An antibody Fv against a Methanosarcinales nucleotidyl transferase domain protein

The target is a polymerase nucleotidyl transferase domain-containing protein from Methanosarcinales. The site is a mostly helical surface where methionines and other hydrophobic side chains lie among charged ones.

Target sequence: MDKEEIIKIIRDEVSKEFGAERIKDVEYFGPCEGDDLDVIVYVEGINERNNDTMGVRMRLFDMFLEMDIDVLLRIARAKDDMCKEVVA

Starting Fv: VH: EVQLVQSGAEVKKPGASVKVSCKASGYTSDDEAIHWVRQAPGQGLEWIGGIFTKYDSIKYRQKFQGRVTMTADTSTSTVYMELSSLRSEDTAVYYCARRYYYDGSSDYESGLDVWGQGTLVTVSS VL: DVQVTQSPSSLSASVGDRVTITCRSSQSLLVFDGINLLSWYLHKPGKAPQLLIYEASKRASGVPDRFSGSGSGTDFTLTISSLQPEDFATYYCMQLYRLPLTFGQGTKVEIK

Predicted starting complex, target first:
């Protein structure tokens, strides 16, 4: 499974929980020490430690474990600036 | 409530194959994997492999690679584990177990939370 | 492969005793700054294994308060605060950090 497929699965699961419109950016790196891929998904208006956020992270960790893919995922609060510009 | 019901005990000769079934009943989800674990007499628990049908992912412990095949029939909610080229050291109780994933419920518990009743496979000459 | 090793391999105890079983992992099982991917199981002859503890310290549904799990990273402990007659069984830890899933060798708790 390549990086694009991994990122698609992550976006799909995060979208199911929070809505696709709230996903503001996705960054990925790696392979890094011990991981096949490190991913950060930036979501508007979330708390990183909320049960909903942690639930999505655990679900994706478990799913990738079953596929023997070592993904370290963080779901982070989107920066305030990312949503301010409205083009009429 | 989810239950896993396995097929009955089997007696096999060395070199034969065995196919054990694991049928899920009650509420089930696409977001489950079924794992197979065995225990030989006097030994601990040993993971054999797992199947995650949602993503067509099947993984085996390396020592079983080439001798084990896991398949699923989603129409009957049944998973199968077939072990070939049986030897006496394959005598064991074989369990299927569910790994449950977060589905929005408050009852999320990671780990192997539901187990089948076990299937004794005896390999003797 | 991630190896997990239990200690002791067996122990004898009386009803009412406090029992402690340790599990040590060859790699850290800590993820997301607080989640340890280790589970504990109880296994009696003729019965399927039963999940007792998940994420190192969380009791599974229906598990009595006398069972507790602790530890982080590589070192984990299952404690039975007051052993009951139904607790004589073999106990296993299992890591869920990476495939293959691996169990400790088991700790047999026997009556004496």

Every structure and binding effect here is predicted by computation, and none is measured. Numbering runs sequentially along each chain, not by an antibody scheme. Binder residues are marked heavy or light, and each design is compared with its parent, the best design so far.

At the start, the heavy chain covers target R59, D62, M63, E66 and M67. The light chain gathers around target M58 and F61 and reaches across to L65, D68 and D70.

In the presence of heavy Y100K, in CDR-H3, predicted binding appears enhanced. Tyrosine and lysine alike only graze target D62, so direct contacts do not explain the gain. The effect may be indirect, since heavy F52 picks up target M67 and heavy Y102 settles against target R59. This design becomes the parent.

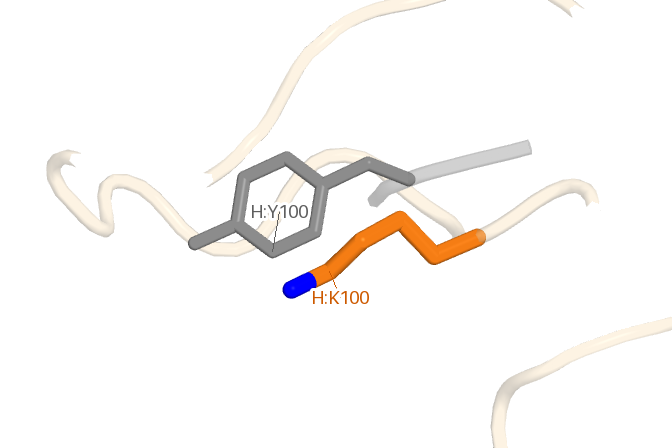
Heavy Y100K, with no target residue near enough to draw; close-ups show the old side chain in gray, the new one in orange and target residues in blue. Only one of the repeated predictions is pictured each time, with dashes for its possible hydrogen bonds; some don't hold up in repeat predictions, and the text doesn't count them.

Taken alone, light R98Q, in CDR-L3, is predicted to bind less tightly than the parent. The arginine lies against target D70 and forms a salt bridge with it, whereas the neutral glutamine merely brushes target L65. Heavy R99 also loses its packing and backbone hydrogen bond with target D62. The missing charge pair is the likeliest cause, and the arginine stays.

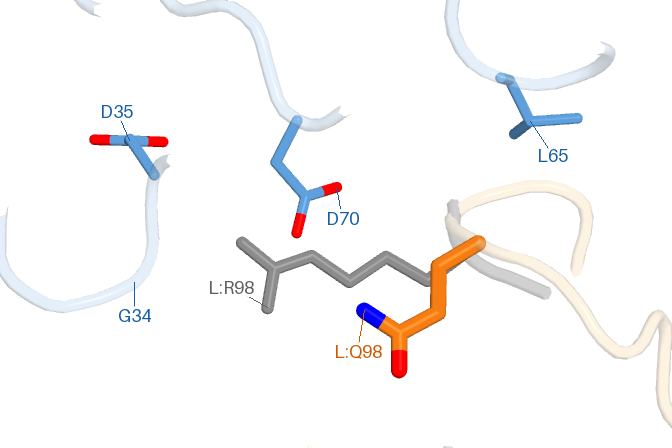
Light R98Q with target G34, D35, L65 and D70.

For heavy F52Y with heavy Y55N, both in CDR-H2, the computed result is far weaker binding. In the parent, these two rings cover target I9, M63, E66 and M67, a largely hydrophobic patch. The variant cannot be placed reliably on the target. Added polarity may suit that patch poorly, but this pair alone cannot tell us which mutation is responsible. Neither is kept.

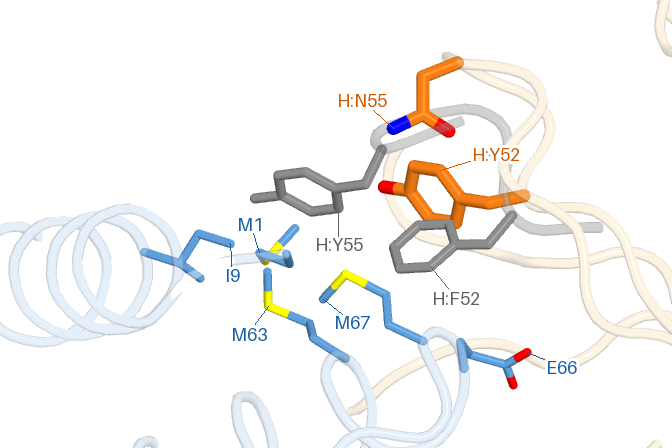
Heavy F52Y and Y55N laid onto the parent's pose, with target I9, M63, E66 and M67.

With heavy D103F, in CDR-H3, modelled binding appears diminished. The aspartate hardly reaches target R59, while the phenylalanine rests on both R59 and E13, and heavy Y101 gains a hydrogen bond to target E66. However, heavy Y102 comes off target G55 and M58, and heavy R99 loses its hydrogen bond to the backbone of target D62. The ring seems to make its contacts at the expense of its neighbours, so the parent stands.

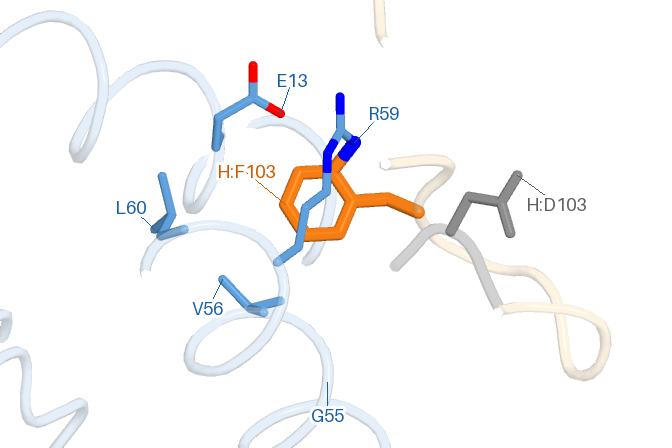
Heavy D103F with target E13, G55 and R59.

On its own, heavy F52Y is expected to bind about as tightly as the parent. Either ring lies against target M63, E66 and M67, and light L37 adds a contact with target M58. The hydroxyl is apparently tolerated, which points to heavy Y55N, alone or in combination, as the trouble in the earlier pair. The parent keeps its phenylalanine.

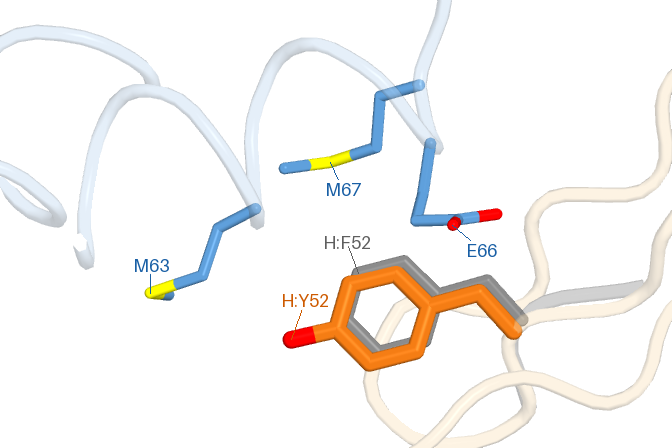
Heavy F52Y with target M63, E66 and M67.

Computed for heavy R99H, in CDR-H3: far weaker binding. The arginine forms salt bridges with both target D62 and E66, and it also packs against D62 and hydrogen bonds to its backbone. With histidine, no dependable pose emerges. A shorter, mostly neutral side chain probably cannot serve both carboxylates, and the mutation is dropped.

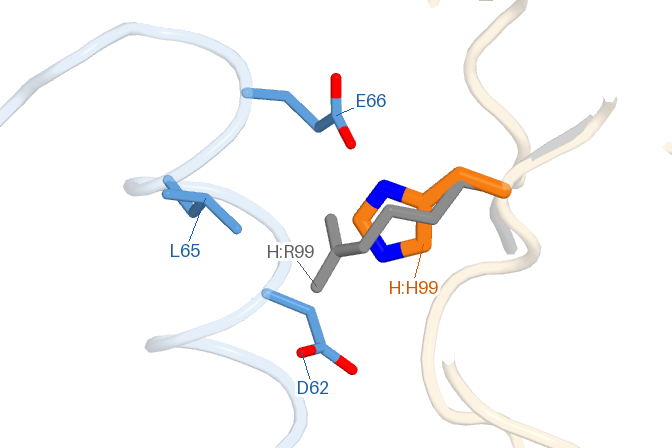
Heavy R99H laid onto the parent's pose, with target D62, L65 and E66.

In the presence of heavy H35Y and light D33Y, in CDR-H1 and CDR-L1, predicted binding is greatly diminished. The histidine hydrogen bonds to target E66, while the aspartate sits at the rim, just touching target R49. The variant's placement is too uncertain to read contacts from. A bulky tyrosine could disrupt the bond to E66, although the two mutations are not separated. Both are left behind.

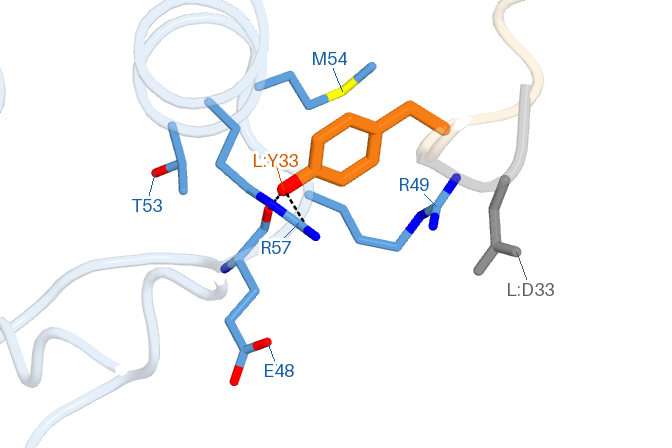
Light D33Y with target R49, M54 and R57.

Taken together, heavy Y108V in CDR-H3 and light L99N in CDR-L3 are predicted to bind less tightly than the parent. The valine gives up the tyrosine's hydrogen bond to target D62. The asparagine trades the leucine's packing on target L65 and D68 for hydrogen bonds to D68 and the L65 backbone. Heavy K59 also leaves target M67, and heavy R99 loosens its hold on target D62. The new polar bonds apparently do not repay these losses, and the parent is unchanged.

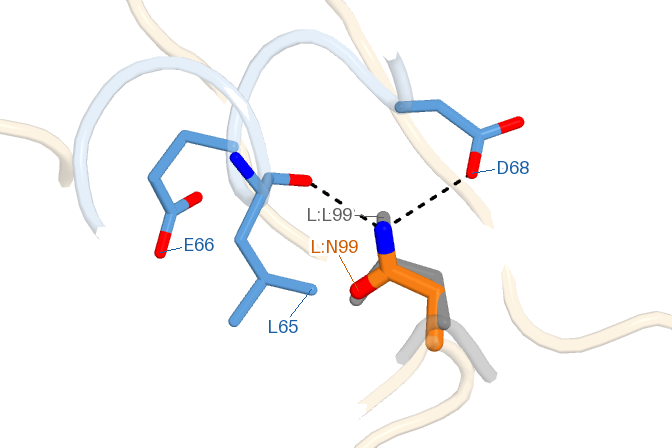
Light L99N with target L65, E66 and D68.

For heavy K59Y, in CDR-H2, computed binding is far weaker. The lysine lies along target M67 and D68, and the tyrosine variant finds no convincing pose. A flexible chain with a positive tip plausibly suits a methionine beside an aspartate better than a rigid ring does. The lysine stays.

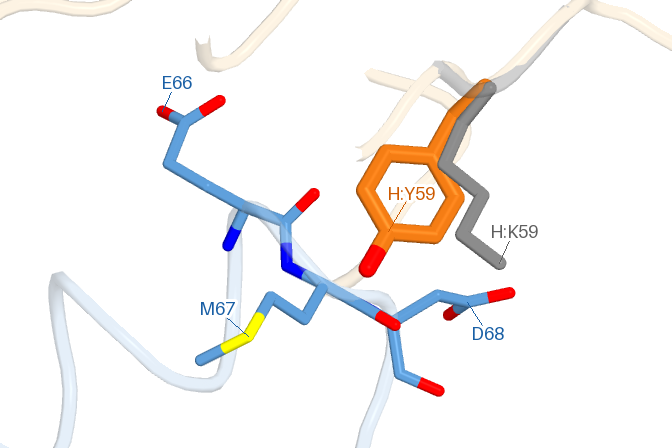
Heavy K59Y laid onto the parent's pose, with target E66, M67 and D68.

With heavy Y101E and Y102E, in CDR-H3, modelled binding appears sharply diminished. Heavy Y101 rests on target D62, M63 and E66. Heavy Y102 covers target G55, M58 and R59 and makes backbone hydrogen bonds with R59 and D62. The variant has no trustworthy pose, probably because it both removes this packing and brings negative charge toward the target's carboxylates. Neither mutation is carried forward.

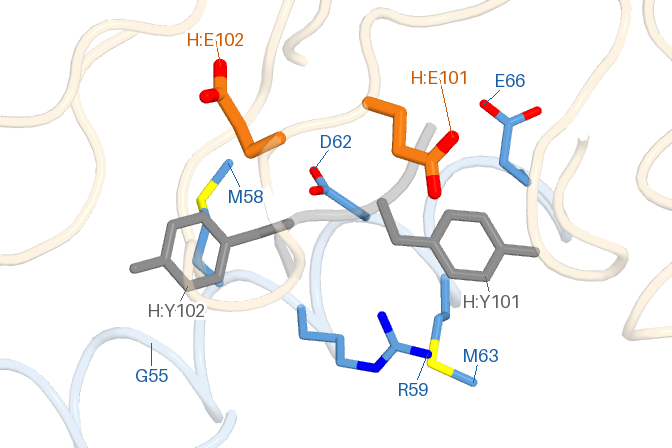
Heavy Y101E and Y102E laid onto the parent's pose, with target M58, R59, D62, M63 and E66.

The design combining heavy Y55L and light L96E is expected to bind about as tightly as the parent. The new leucine retains target M63 and M67 but not I9, and light position 96, in CDR-L3, only skims target F61 and L65 either way. Heavy F52 loses both methionines, while light R98 gains a salt bridge to target D35 and heavy K54 is no longer near the like charge of target K16. These shifts may cancel. Set beside the asparagine design, this suggests that heavy position 55 mainly needs hydrophobic bulk. The parent is retained.

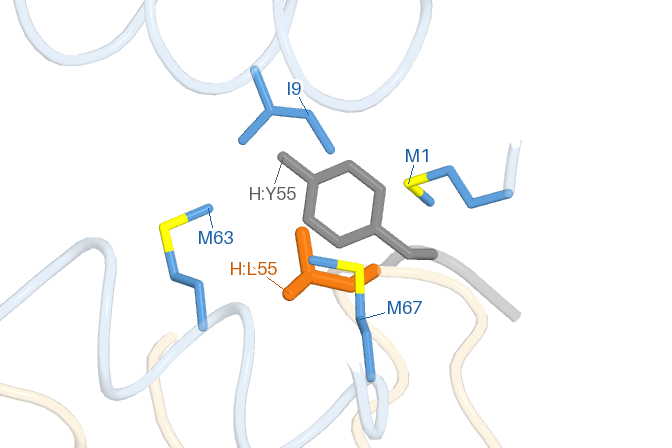
Heavy Y55L with target I9, M63 and M67.

Computed for heavy Y108N with heavy S110R, both in CDR-H3: tighter binding. The asparagine drops the tyrosine's hydrogen bond to target D62. Where the serine had no lasting contact, though, the arginine lies against target M58 and forms a salt bridge with D62. Elsewhere, heavy K54 is relieved of its closeness to target R59, and heavy S57 loses its hydrogen bond to the backbone of target E66. The new salt bridge is an attractive explanation, but the gain belongs to the pair, and both enter the new parent.

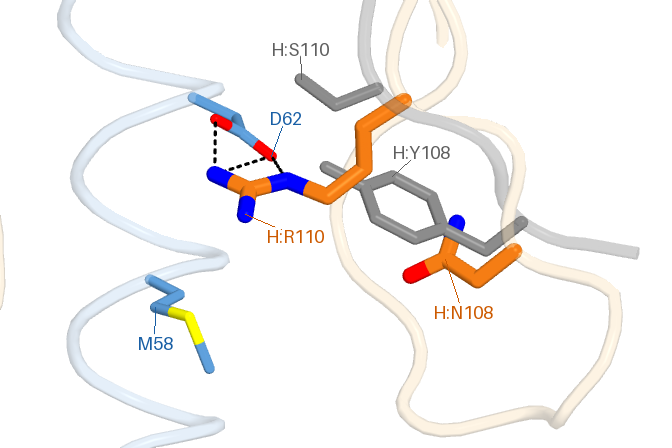
Heavy Y108N and S110R with target M58 and D62.

In the presence of heavy K59L, predicted binding is greatly diminished. The Fv adopts a different pose, with the leucine on target G55 and M58 instead of the lysine's M67 and D68. Since tyrosine also fares badly here, hydrophobic bulk seems insufficient. The lysine's charge may help position the loop near target D68, although no salt bridge is seen. The mutation is not kept.

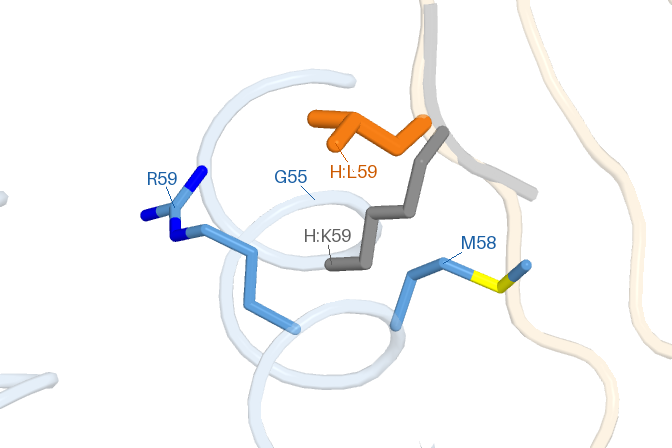
Heavy K59L, with the parent laid onto the new pose, beside target G55, M58 and R59.

Taken alone, heavy R110H is predicted to bind less tightly than the parent. Histidine still touches target M58 but offers D62 a hydrogen bond in place of a salt bridge. Heavy S57 regains its bond to the backbone of target E66, evidently without making up the difference. This supports a role for the arginine's charge, and it stays.

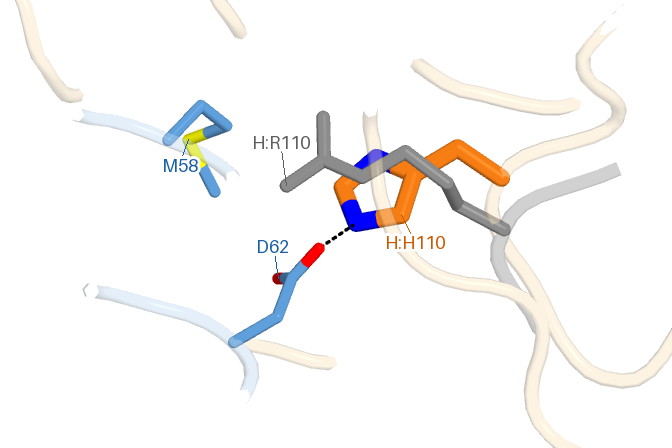
Heavy R110H with target M58 and D62.

For heavy Y101I, the computed result is tighter binding. The tyrosine covers target D62, M63 and E66, whereas the isoleucine shifts to R59, D62 and M63. Heavy S57 recovers its bond to the backbone of target E66, though heavy F52 loses target M67 and heavy K54 again approaches target R59. A compact hydrophobic side chain may simply fit this stretch of helix better. The mutation is carried forward.

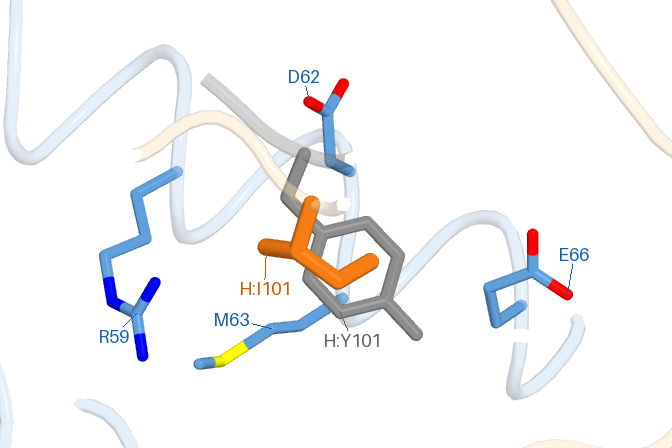
Heavy Y101I with target R59, D62, M63 and E66.

That design is the best of the series. It carries heavy Y100K, Y101I, Y108N and S110R, has a confidently modelled interface, and is predicted to bind far better than the start.

Final Fv: VH: EVQLVQSGAEVKKPGASVKVSCKASGYTSDDEAIHWVRQAPGQGLEWIGGIFTKYDSIKYRQKFQGRVTMTADTSTSTVYMELSSLRSEDTAVYYCARRKIYDGSSDNERGLDVWGQGTLVTVSS VL: DVQVTQSPSSLSASVGDRVTITCRSSQSLLVFDGINLLSWYLHKPGKAPQLLIYEASKRASGVPDRFSGSGSGTDFTLTISSLQPEDFATYYCMQLYRLPLTFGQGTKVEIK

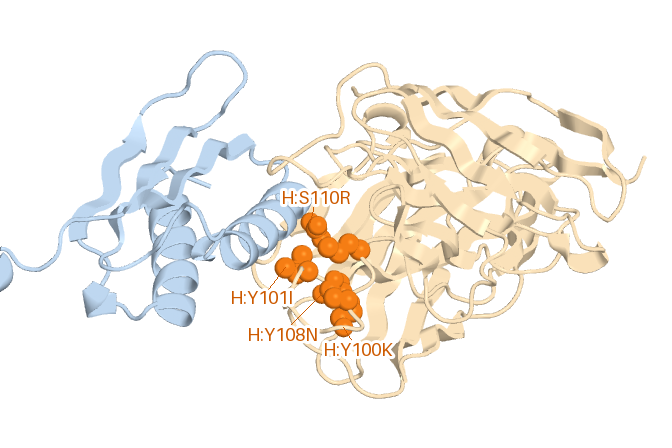
The final complex, with the target in pale blue, the binder in pale orange and side chains that differ from the start as orange spheres.

The predictions favor positive side chains facing the target's acids: heavy R99 between D62 and E66, heavy R110 on D62, light R98 on D70, and heavy K59 beside M67 and D68. Lysine is also preferred to tyrosine at heavy position 100, despite making almost no contact. Heavy H35 supplies a further hydrogen bond to target E66.

Around these charges, the predictions favor hydrophobic cover. The patch at target M63 and M67 accepts phenylalanine or tyrosine at heavy position 52, and tyrosine or probably leucine at heavy position 55. Isoleucine does better than tyrosine at heavy position 101, while heavy Y102 and light F32 cover target M58 and its neighbours. The things to avoid are neutral replacements for those basic residues, a bulky ring at heavy position 103 and, judging from paired mutations, acids at heavy positions 101 and 102 or a small polar residue at heavy position 55.